Substitutions in a minibinder against a Methanospirillum DUF3467 protein

A phenylalanine on one strand of the target, the DUF3467 domain-containing protein from Methanospirillum, sets its aromatic ring where that strand runs beside a helix. The starting design, an 86-residue minibinder, lays its extended N-terminal segment along this strand and rests its second and third helices on the target's sheet. All structures here are computed, and every statement about binding comes from a prediction of interface quality, not a measurement.

Target sequence: MATCTQGIFRYTFHVDPKPDSNFIQFLVNTKMATTYTIGPLTFFRVDTSSSLSIQGMVHDPDIIISTRFSVEDVKEFLSTLYSEYEDNINESGMDEPPGR

Starting binder sequence: PPLLVPLVPAGPAPENPAEARASIERHAEEYRRYVKEHPDDSRQIRILLQQFLADVFTLLELVGDLSEEERERLVAAQARKVLAAQ

Predicted complex (target, then binder):
């Protein structure tokens, strides 16, 4: 049983490329993210079982990450998500990202 | 590969529902005040909004045992408090 109260820290990061709607839809379709739409606002959340969450608004490069892992671990996780998205586009041939 | 650039120093996330509720109120007030005082600083306004929403998600996680639909309703209810402030 874990008695550690070592905190999860909340970071605000600027991420490039920003999470656009196609990327977030891919994460939703693969069950990695949940979205919420309230009036004109669309935001998303990515959770993991390893005490890492990523929260943001679609099309907004400023995201909030809550984690006890290193920034490098977070970067690698995000790189994996983007890589999987790019692979999905190439394999499907039907989902082209905007502006590409 | 994505680039991550830190914008604000890291700080501890709320660890229980009471702390989360207090943080939600604090961020909602900060957001409302900032929107009135600096209405053209849209980037900072969005960052403050995201900090508020992160607290809402943290509260829902700490409460636990909510269905996806219940979580969506509660998130929407909290977010409306800051949207109505505009």
């Amino acid at each position: 049983m874990a008695t550690c109260t070592q905190g999860i820290f909340r970071y605000t990061f600027h991420v490039d490329p920003k999470p656009d709607s196609n990327f977030i839809q891919f994460l939703v379709n693969t069950k990695m993210a949940t979205t919420y739409t309230i009036g004109p606002l669309t935001f998303f959340r990515v959770d993991t079982s390893s005490s890492l969450s990523i929260q943001g608004m679609v099309h907004d490069p400023d995201i909030i990450i809550s984690t006890r892992f290193s920034v490098e671990d977070v970067k690698e996780f995000l790189s994996t998500l983007y890589s999987e998205y790019e692979d999905n586009i190439n394999e499907s041939g039907m989902d082209e990202p905007p502006g590409r | 590969p994505p680039l991550l650039v830190p914008l604000v120093p890291a700080g501890p996330a709320p660890e229980n529902p009471a702390e989360a509720r207090a943080s939600i109120e604090r961020h909602a007030e900060e957001y409302r005040r900032y929107v009135k005082e600096h209405p053209d600083d849209s980037r900072q306004i969005r960052i403050l909004l995201q900090q508020f929403l992160a607290d809402v998600f943290t509260l829902l996680e700490l409460v636990g045992d909510l269905s996806e639909e219940e979580r969506e309703r509660l998130v929407a209810a909290q977010a409306r408090k800051v949207l109505a402030a505009q």

Each variant is made from the current lead, initially the starting design, and compared with it. Substitutions are always in the binder.

Variant 1 combines Leu7 to Asn, Glu15 to Gln and Asp55 to Trp. Leu7, just past the binder's short strand, forms a backbone hydrogen bond with target Thr12 and lies against Thr12, Phe13, His14 and Asp62. Loop residue Glu15 grazes target Thr5, and Asp55 in the second helix forms a salt bridge with target Arg10. Predicted affinity decreases sharply. Asn7 only brushes target Tyr11, Gln15 has no stable partner, and Trp55 leans on Arg10 without balancing its charge. Lost packing and the lost salt bridge are both plausible causes.

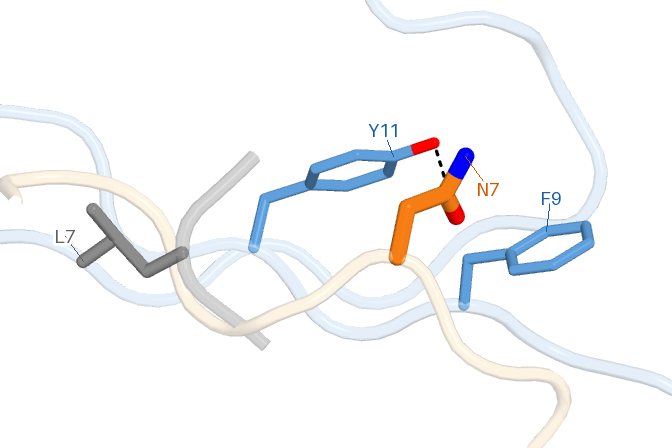
Leu7 to Asn near target Phe9 and Tyr11, with the old binder overlaid on the new pose, the old side chain gray, the new one orange and target residues blue. Here and below, any dashes link polar atoms that lie close in one sampled model; the text goes by what most predictions agree on, which may be fewer bonds.

Variant 2 changes Leu4 to Glu in the binder's strand. The leucine sits among target Phe13, Val15, Lys75 and Leu78, between strand and helix. Predicted affinity is lower. Glu4 only skims target His14, and the backbone hydrogen bonds from binder Val5 and Leu7 to the target disappear. A carboxylate is costly to bury in such a greasy pocket, and its exclusion probably disturbs the strand pairing.

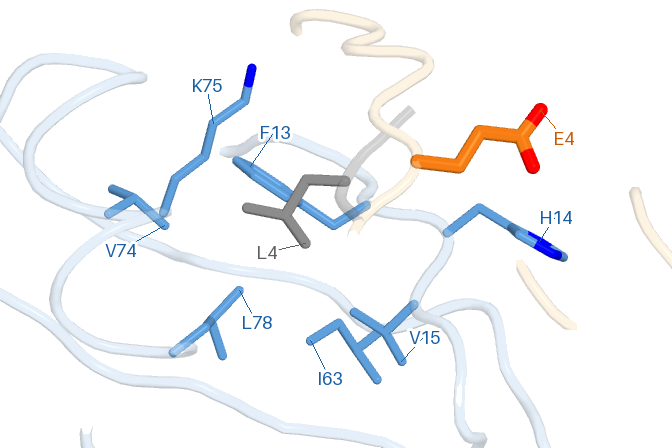
Leu4 to Glu, with target Phe13, His14, Val15, Lys75 and Leu78.

Variant 3 substitutes Leu7 to Asp alone, replacing the side chain that covers target Thr12, Phe13, His14 and Asp62. Predicted binding is reduced. Asp7 keeps the backbone bond and packing with Thr12 but gives up the other partners. It likely offers too little nonpolar surface, and its charge may be unwelcome near Asp62.

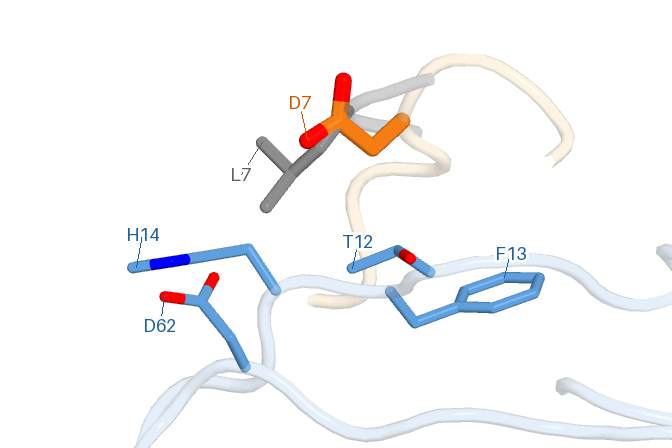
Leu7 to Asp, with target Thr12, Phe13, His14 and Asp62.

Variant 4 takes Arg46 to Tyr in the second helix, where the arginine forms a salt bridge with target Asp60. Predicted binding is essentially unchanged, and the lead keeps arginine. Tyr46 rests on target Leu41 and Met57 instead, so nonpolar contact may roughly repay the lost charge pair.

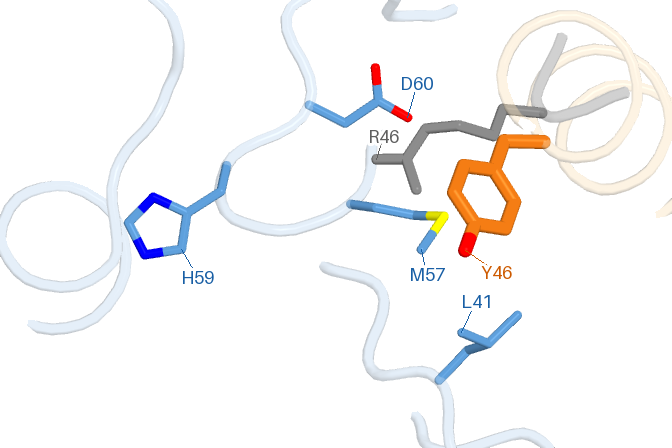
Arg46 to Tyr, with target Leu41, Met57, His59 and Asp60.

Variant 5 changes Ala10 to Pro, at a loop position touching target Phe9 and Tyr11. Predicted affinity increases, and this becomes the current lead. Pro10 retains only Tyr11, while binder Arg46 picks up target Met57. The contacts do not clearly explain the gain; proline may restrain the loop in a shape suited to the target strand.

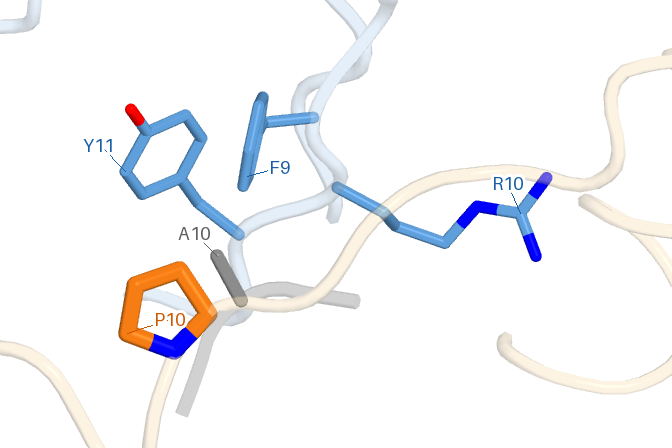
Ala10 to Pro, with target Phe9, Arg10 and Tyr11.

Variant 6 substitutes Phe57 to Leu in the second helix, where the ring lies against target Tyr36 and Arg45. Predicted affinity decreases. Leu57 still meets Arg45 but not Tyr36, and binder Leu53 parts from target Ile38. The smaller, branched side chain probably covers this stretch of sheet less well.

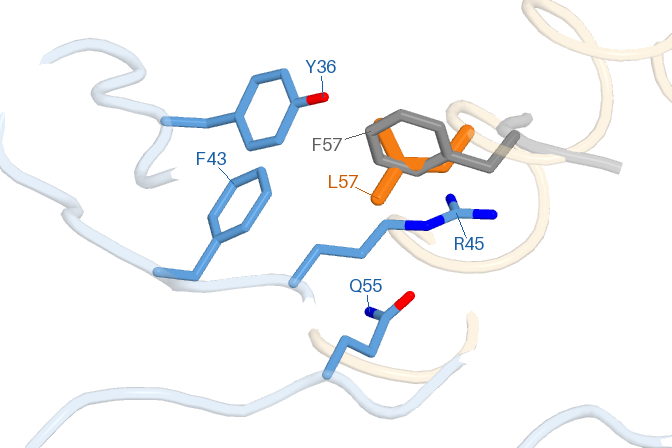
Phe57 to Leu, with target Tyr36, Phe43, Arg45 and Gln55.

Variant 7 carries Pro2 to Leu, Phe57 to Met and Glu61 to Gln. Near the binder's N terminus, Pro2 touches Leu78, Ser79 and Tyr82 of the target helix. Phe57 contacts target Tyr36 and Arg45, and Glu61 pairs with Arg45 while sitting near the like charge of target Asp47. Predicted affinity is about the same, so none is kept. Leu2 adds target Val15 and Lys75, Met57 retains only Arg45, and Gln61 hydrogen bonds to that arginine. Tyr36 is lost as it was with Leu57, so either methionine is better tolerated or the other substitutions compensate.

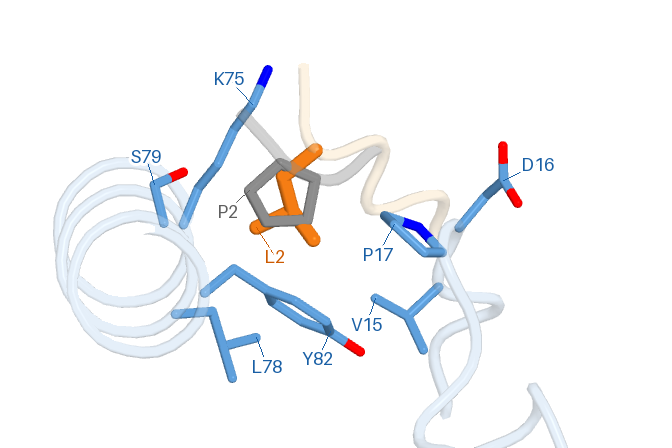
Pro2 to Leu, with target Val15, Lys75, Leu78, Ser79 and Tyr82.

Variant 8 brings together Leu3 to Ile in the strand and Gly11 to Gln and Ala13 to Val in the following loop. The old residues make backbone hydrogen bonds to target Asp16, Arg10 and Ile8 respectively, and Ala13 also rests against Ile8. Predicted binding is improved, and all three enter the current lead. The backbone bonds persist, Val13 spreads over target Thr5, Ile8, Phe9 and Arg10, and binder Pro14 gains a backbone hydrogen bond to Thr5. Valine's extra bulk is a plausible contributor, though its effect is not isolated.

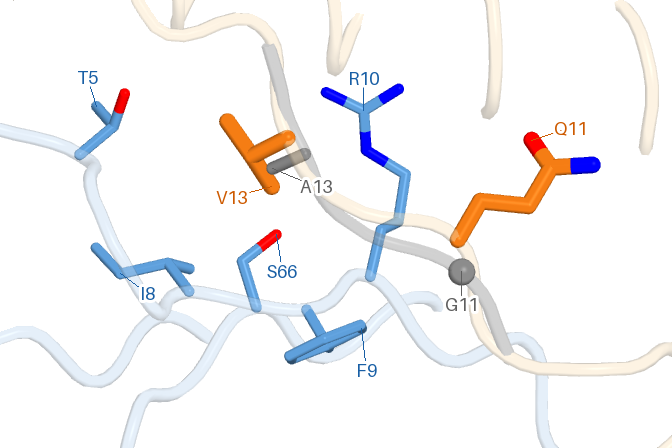
Ala13 to Val and Gly11 to Gln, with target Thr5, Ile8, Phe9 and Arg10.

Variant 9 combines Pro6 to Val, Leu7 to Asp and Glu61 to Leu. Strand residue Pro6 lies on target Phe13, Leu7 covers the patch around target Thr12, and Glu61 pairs with target Arg45. Predicted affinity is much lower. Val6 still meets Phe13, but Asp7 makes no lasting contact and Leu61 hardly reaches Arg45. Aspartate was already unfavorable alone, and losing proline's rigidity or the salt bridge may add to the cost.

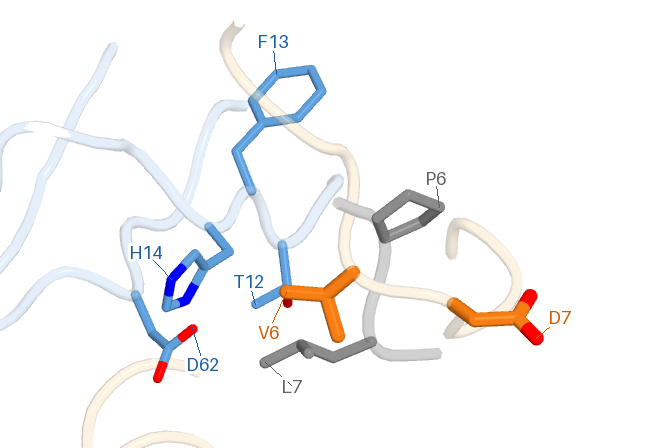
Leu7 to Asp and Pro6 to Val, with target Thr12, Phe13, His14 and Asp62.

Variant 10 changes Glu29 to Ala in the first helix, at a position with no stable target contact. Predicted binding is effectively unchanged, and the lead stays. Ala29 has no partner either, as expected away from the interface.

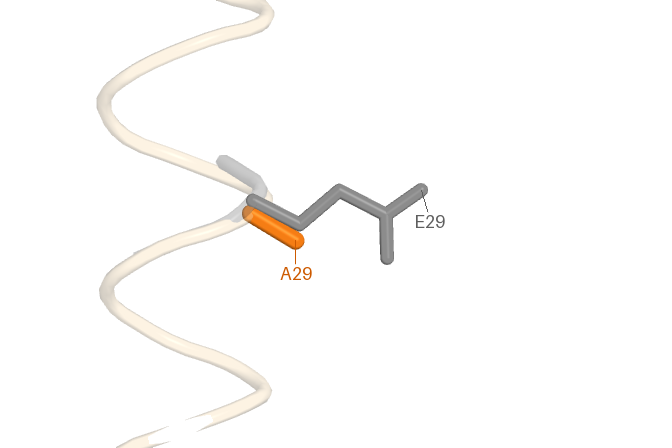
Glu29 to Ala, with no target residue close enough to draw.

Variant 11 carries Leu4 to Met, Leu7 to Pro and Leu49 to Ile. Leu4 fills the pocket beside target Phe13, Leu7 bonds to target Thr12 and covers its neighbors, and Leu49 in the second helix lightly touches target Leu41 and Phe43. Predicted affinity decreases. Met4 loses target Val15, Pro7 lies on target Tyr11 and Phe13 without the backbone bond, and Ile49 settles against Leu41. Proline has no amide hydrogen to donate, which could weaken the pairing, but the other substitutions may share responsibility.

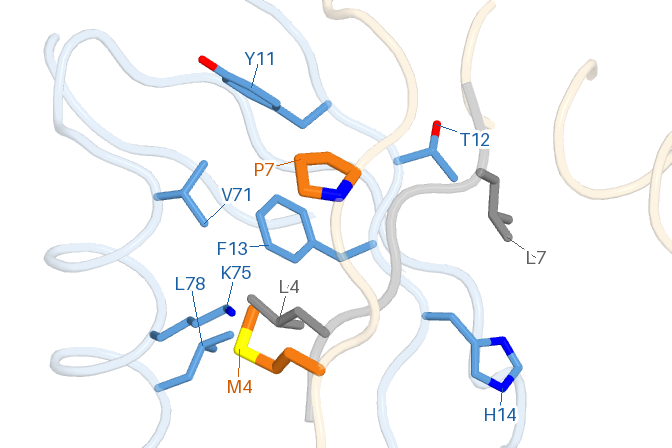
Leu4 to Met and Leu7 to Pro, with target Tyr11, Thr12, Phe13, Lys75 and Leu78.

Variant 12 applies Leu4 to Glu to the current lead, where the leucine still sits among target Phe13, Val15, Lys75 and Leu78. Predicted binding is greatly reduced. Glu4 leaves the pocket to lie against target His14 and bond with its backbone. Binder Pro2 moves from the target helix to Asp16, and binder Ile3 meets target Leu78. The strand appears to slip in register rather than bury the charge.

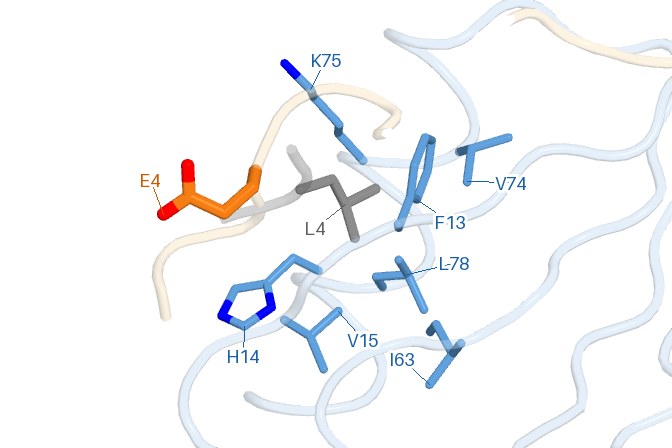
Leu4 to Glu in variant 12, with target Phe13, His14, Val15, Lys75 and Leu78.

Variant 13 combines Glu15 to Gln with Glu72 to Trp and Arg80 to His, the latter pair in the third helix. Glu15 touches target Gln6, Glu72 hydrogen bonds to target Thr34 and lies on Tyr36, and Arg80 has no consistent partner. Predicted affinity holds about level, and the lead is retained. Gln15 only grazes the target, Trp72 extends to target Phe43, Phe44 and Arg45, and His80 reaches target Ile38. Binder Leu53 and Phe57 meanwhile lose Ile38 and Tyr36, so the new packing may merely replace the old.

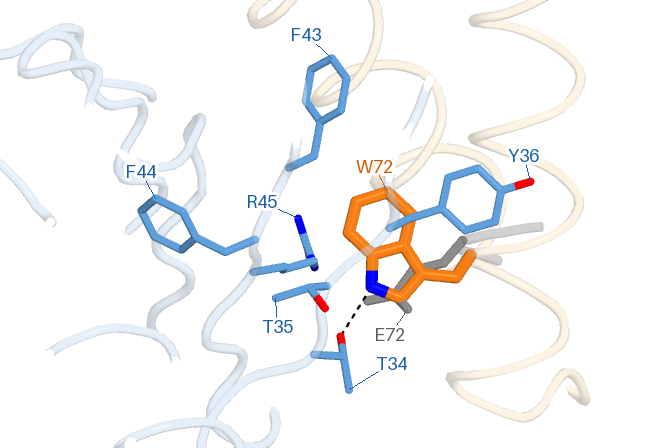
Glu72 to Trp, with target Thr34, Tyr36, Phe43, Phe44 and Arg45.

Variant 14 substitutes Val56 to Leu in the second helix, where the valine makes no sustained contact with the target. Predicted affinity is higher, making this the current lead. Leu56 does not engage the target either, so contacts leave the result unexplained. Better packing within the binder is one possibility.

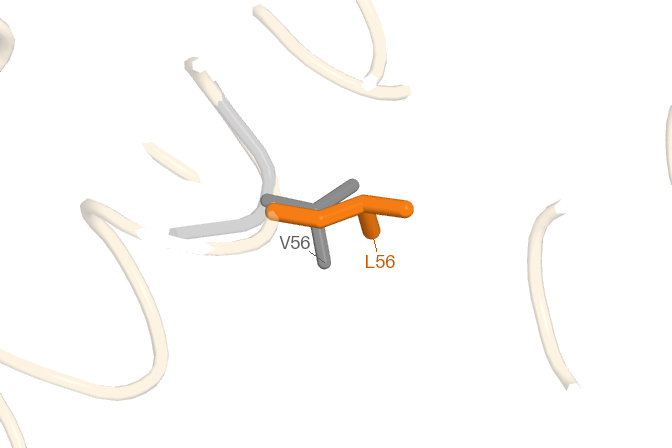
Val56 to Leu, with no target residue near enough to show.

Variant 15 changes Leu49 to His, replacing a residue that only brushes target Leu41 and Phe43. Predicted affinity decreases steeply. His49 lies against Leu41, but binder Arg46 loses target Met57, binder Leu53 loses target Ile38, and binder Glu68 loses its salt bridge with target Arg45. A polar ring at this nonpolar patch may shift how the helices sit on the sheet.

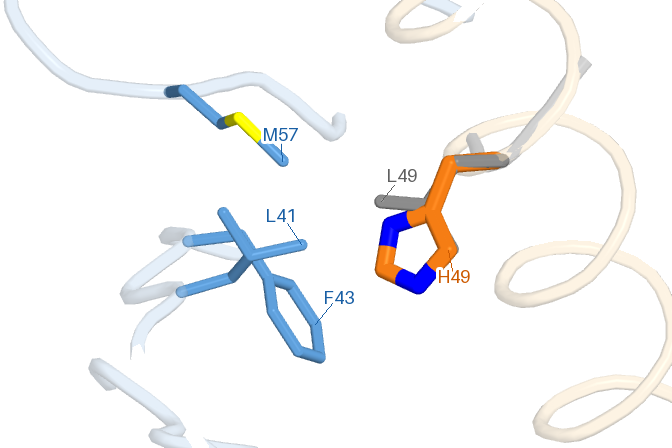
Leu49 to His, with target Leu41, Phe43 and Met57.

Variant 16 takes Val8 to Leu, at a loop position in glancing contact with target Thr12. Predicted binding shows no clear change, and valine stays. Leu8 lies more fully against Thr12, but covering this small polar residue apparently adds little.

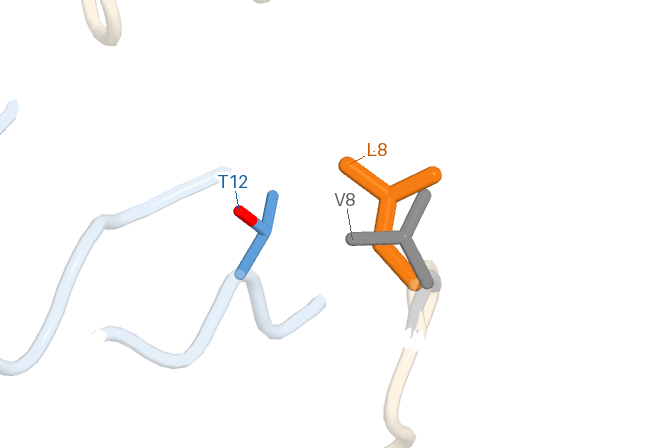
Val8 to Leu, with target Thr12.

Variant 17 substitutes Leu7 to Ile, where the leucine bonds to the backbone of target Thr12 and covers Thr12, Phe13, His14 and Asp62. Predicted affinity is about the same, and the lead keeps leucine. Ile7 reproduces all these contacts, suggesting that nonpolar bulk and an available backbone amide matter more than the branching.

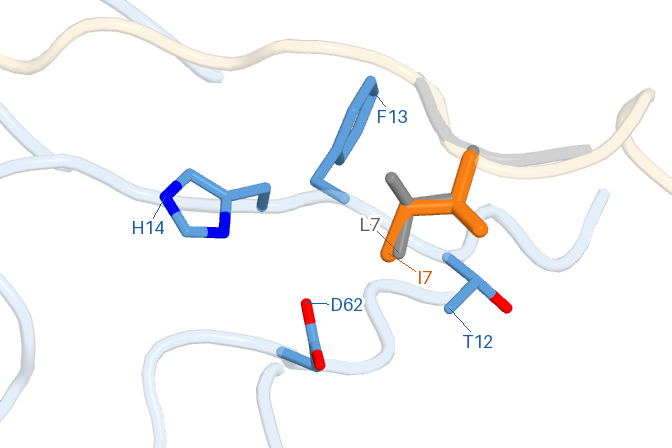
Leu7 to Ile, with target Thr12, Phe13, His14 and Asp62.

The best design overall is variant 14, which carries Leu3 to Ile, Ala10 to Pro, Gly11 to Gln, Ala13 to Val and Val56 to Leu. Its predicted affinity is much higher than that of the starting design, and its interface is modelled with confidence.

Final binder sequence: PPILVPLVPPQPVPENPAEARASIERHAEEYRRYVKEHPDDSRQIRILLQQFLADLFTLLELVGDLSEEERERLVAAQARKVLAAQ

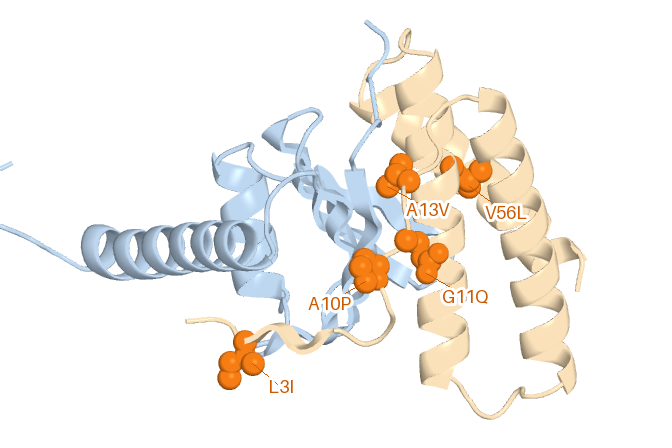
The final complex, with the target pale blue, the binder pale orange and side chains that differ from the start as orange spheres.

Against this target, the predictions favor an extended binder segment whose backbone, at positions 3, 5, 7, 11 and 13, pairs with target Asp16, His14, Thr12, Arg10 and Ile8. They favor hydrophobic anchors along it: leucine at position 4 between target Phe13 and the helix, and leucine or isoleucine at position 7. Proline suits position 10, while binder Ile3, Gln11 and Val13 are supported only as a group.

In the binder's second helix, the predictions prefer leucine to histidine at 49, leucine to valine at 56, and phenylalanine to leucine at 57. Binder Arg43, Arg46 and Asp55 pair with target Asp62, Asp60 and Arg10, although tyrosine serves about equally at 46. The changes to avoid are acidic residues at 4 or 7, a polar ring at 49, and probably anything that interrupts the backbone pairing. Added bulk at 8, or at 2 and 72 in the combinations tried, enlarges local contact without raising predicted affinity.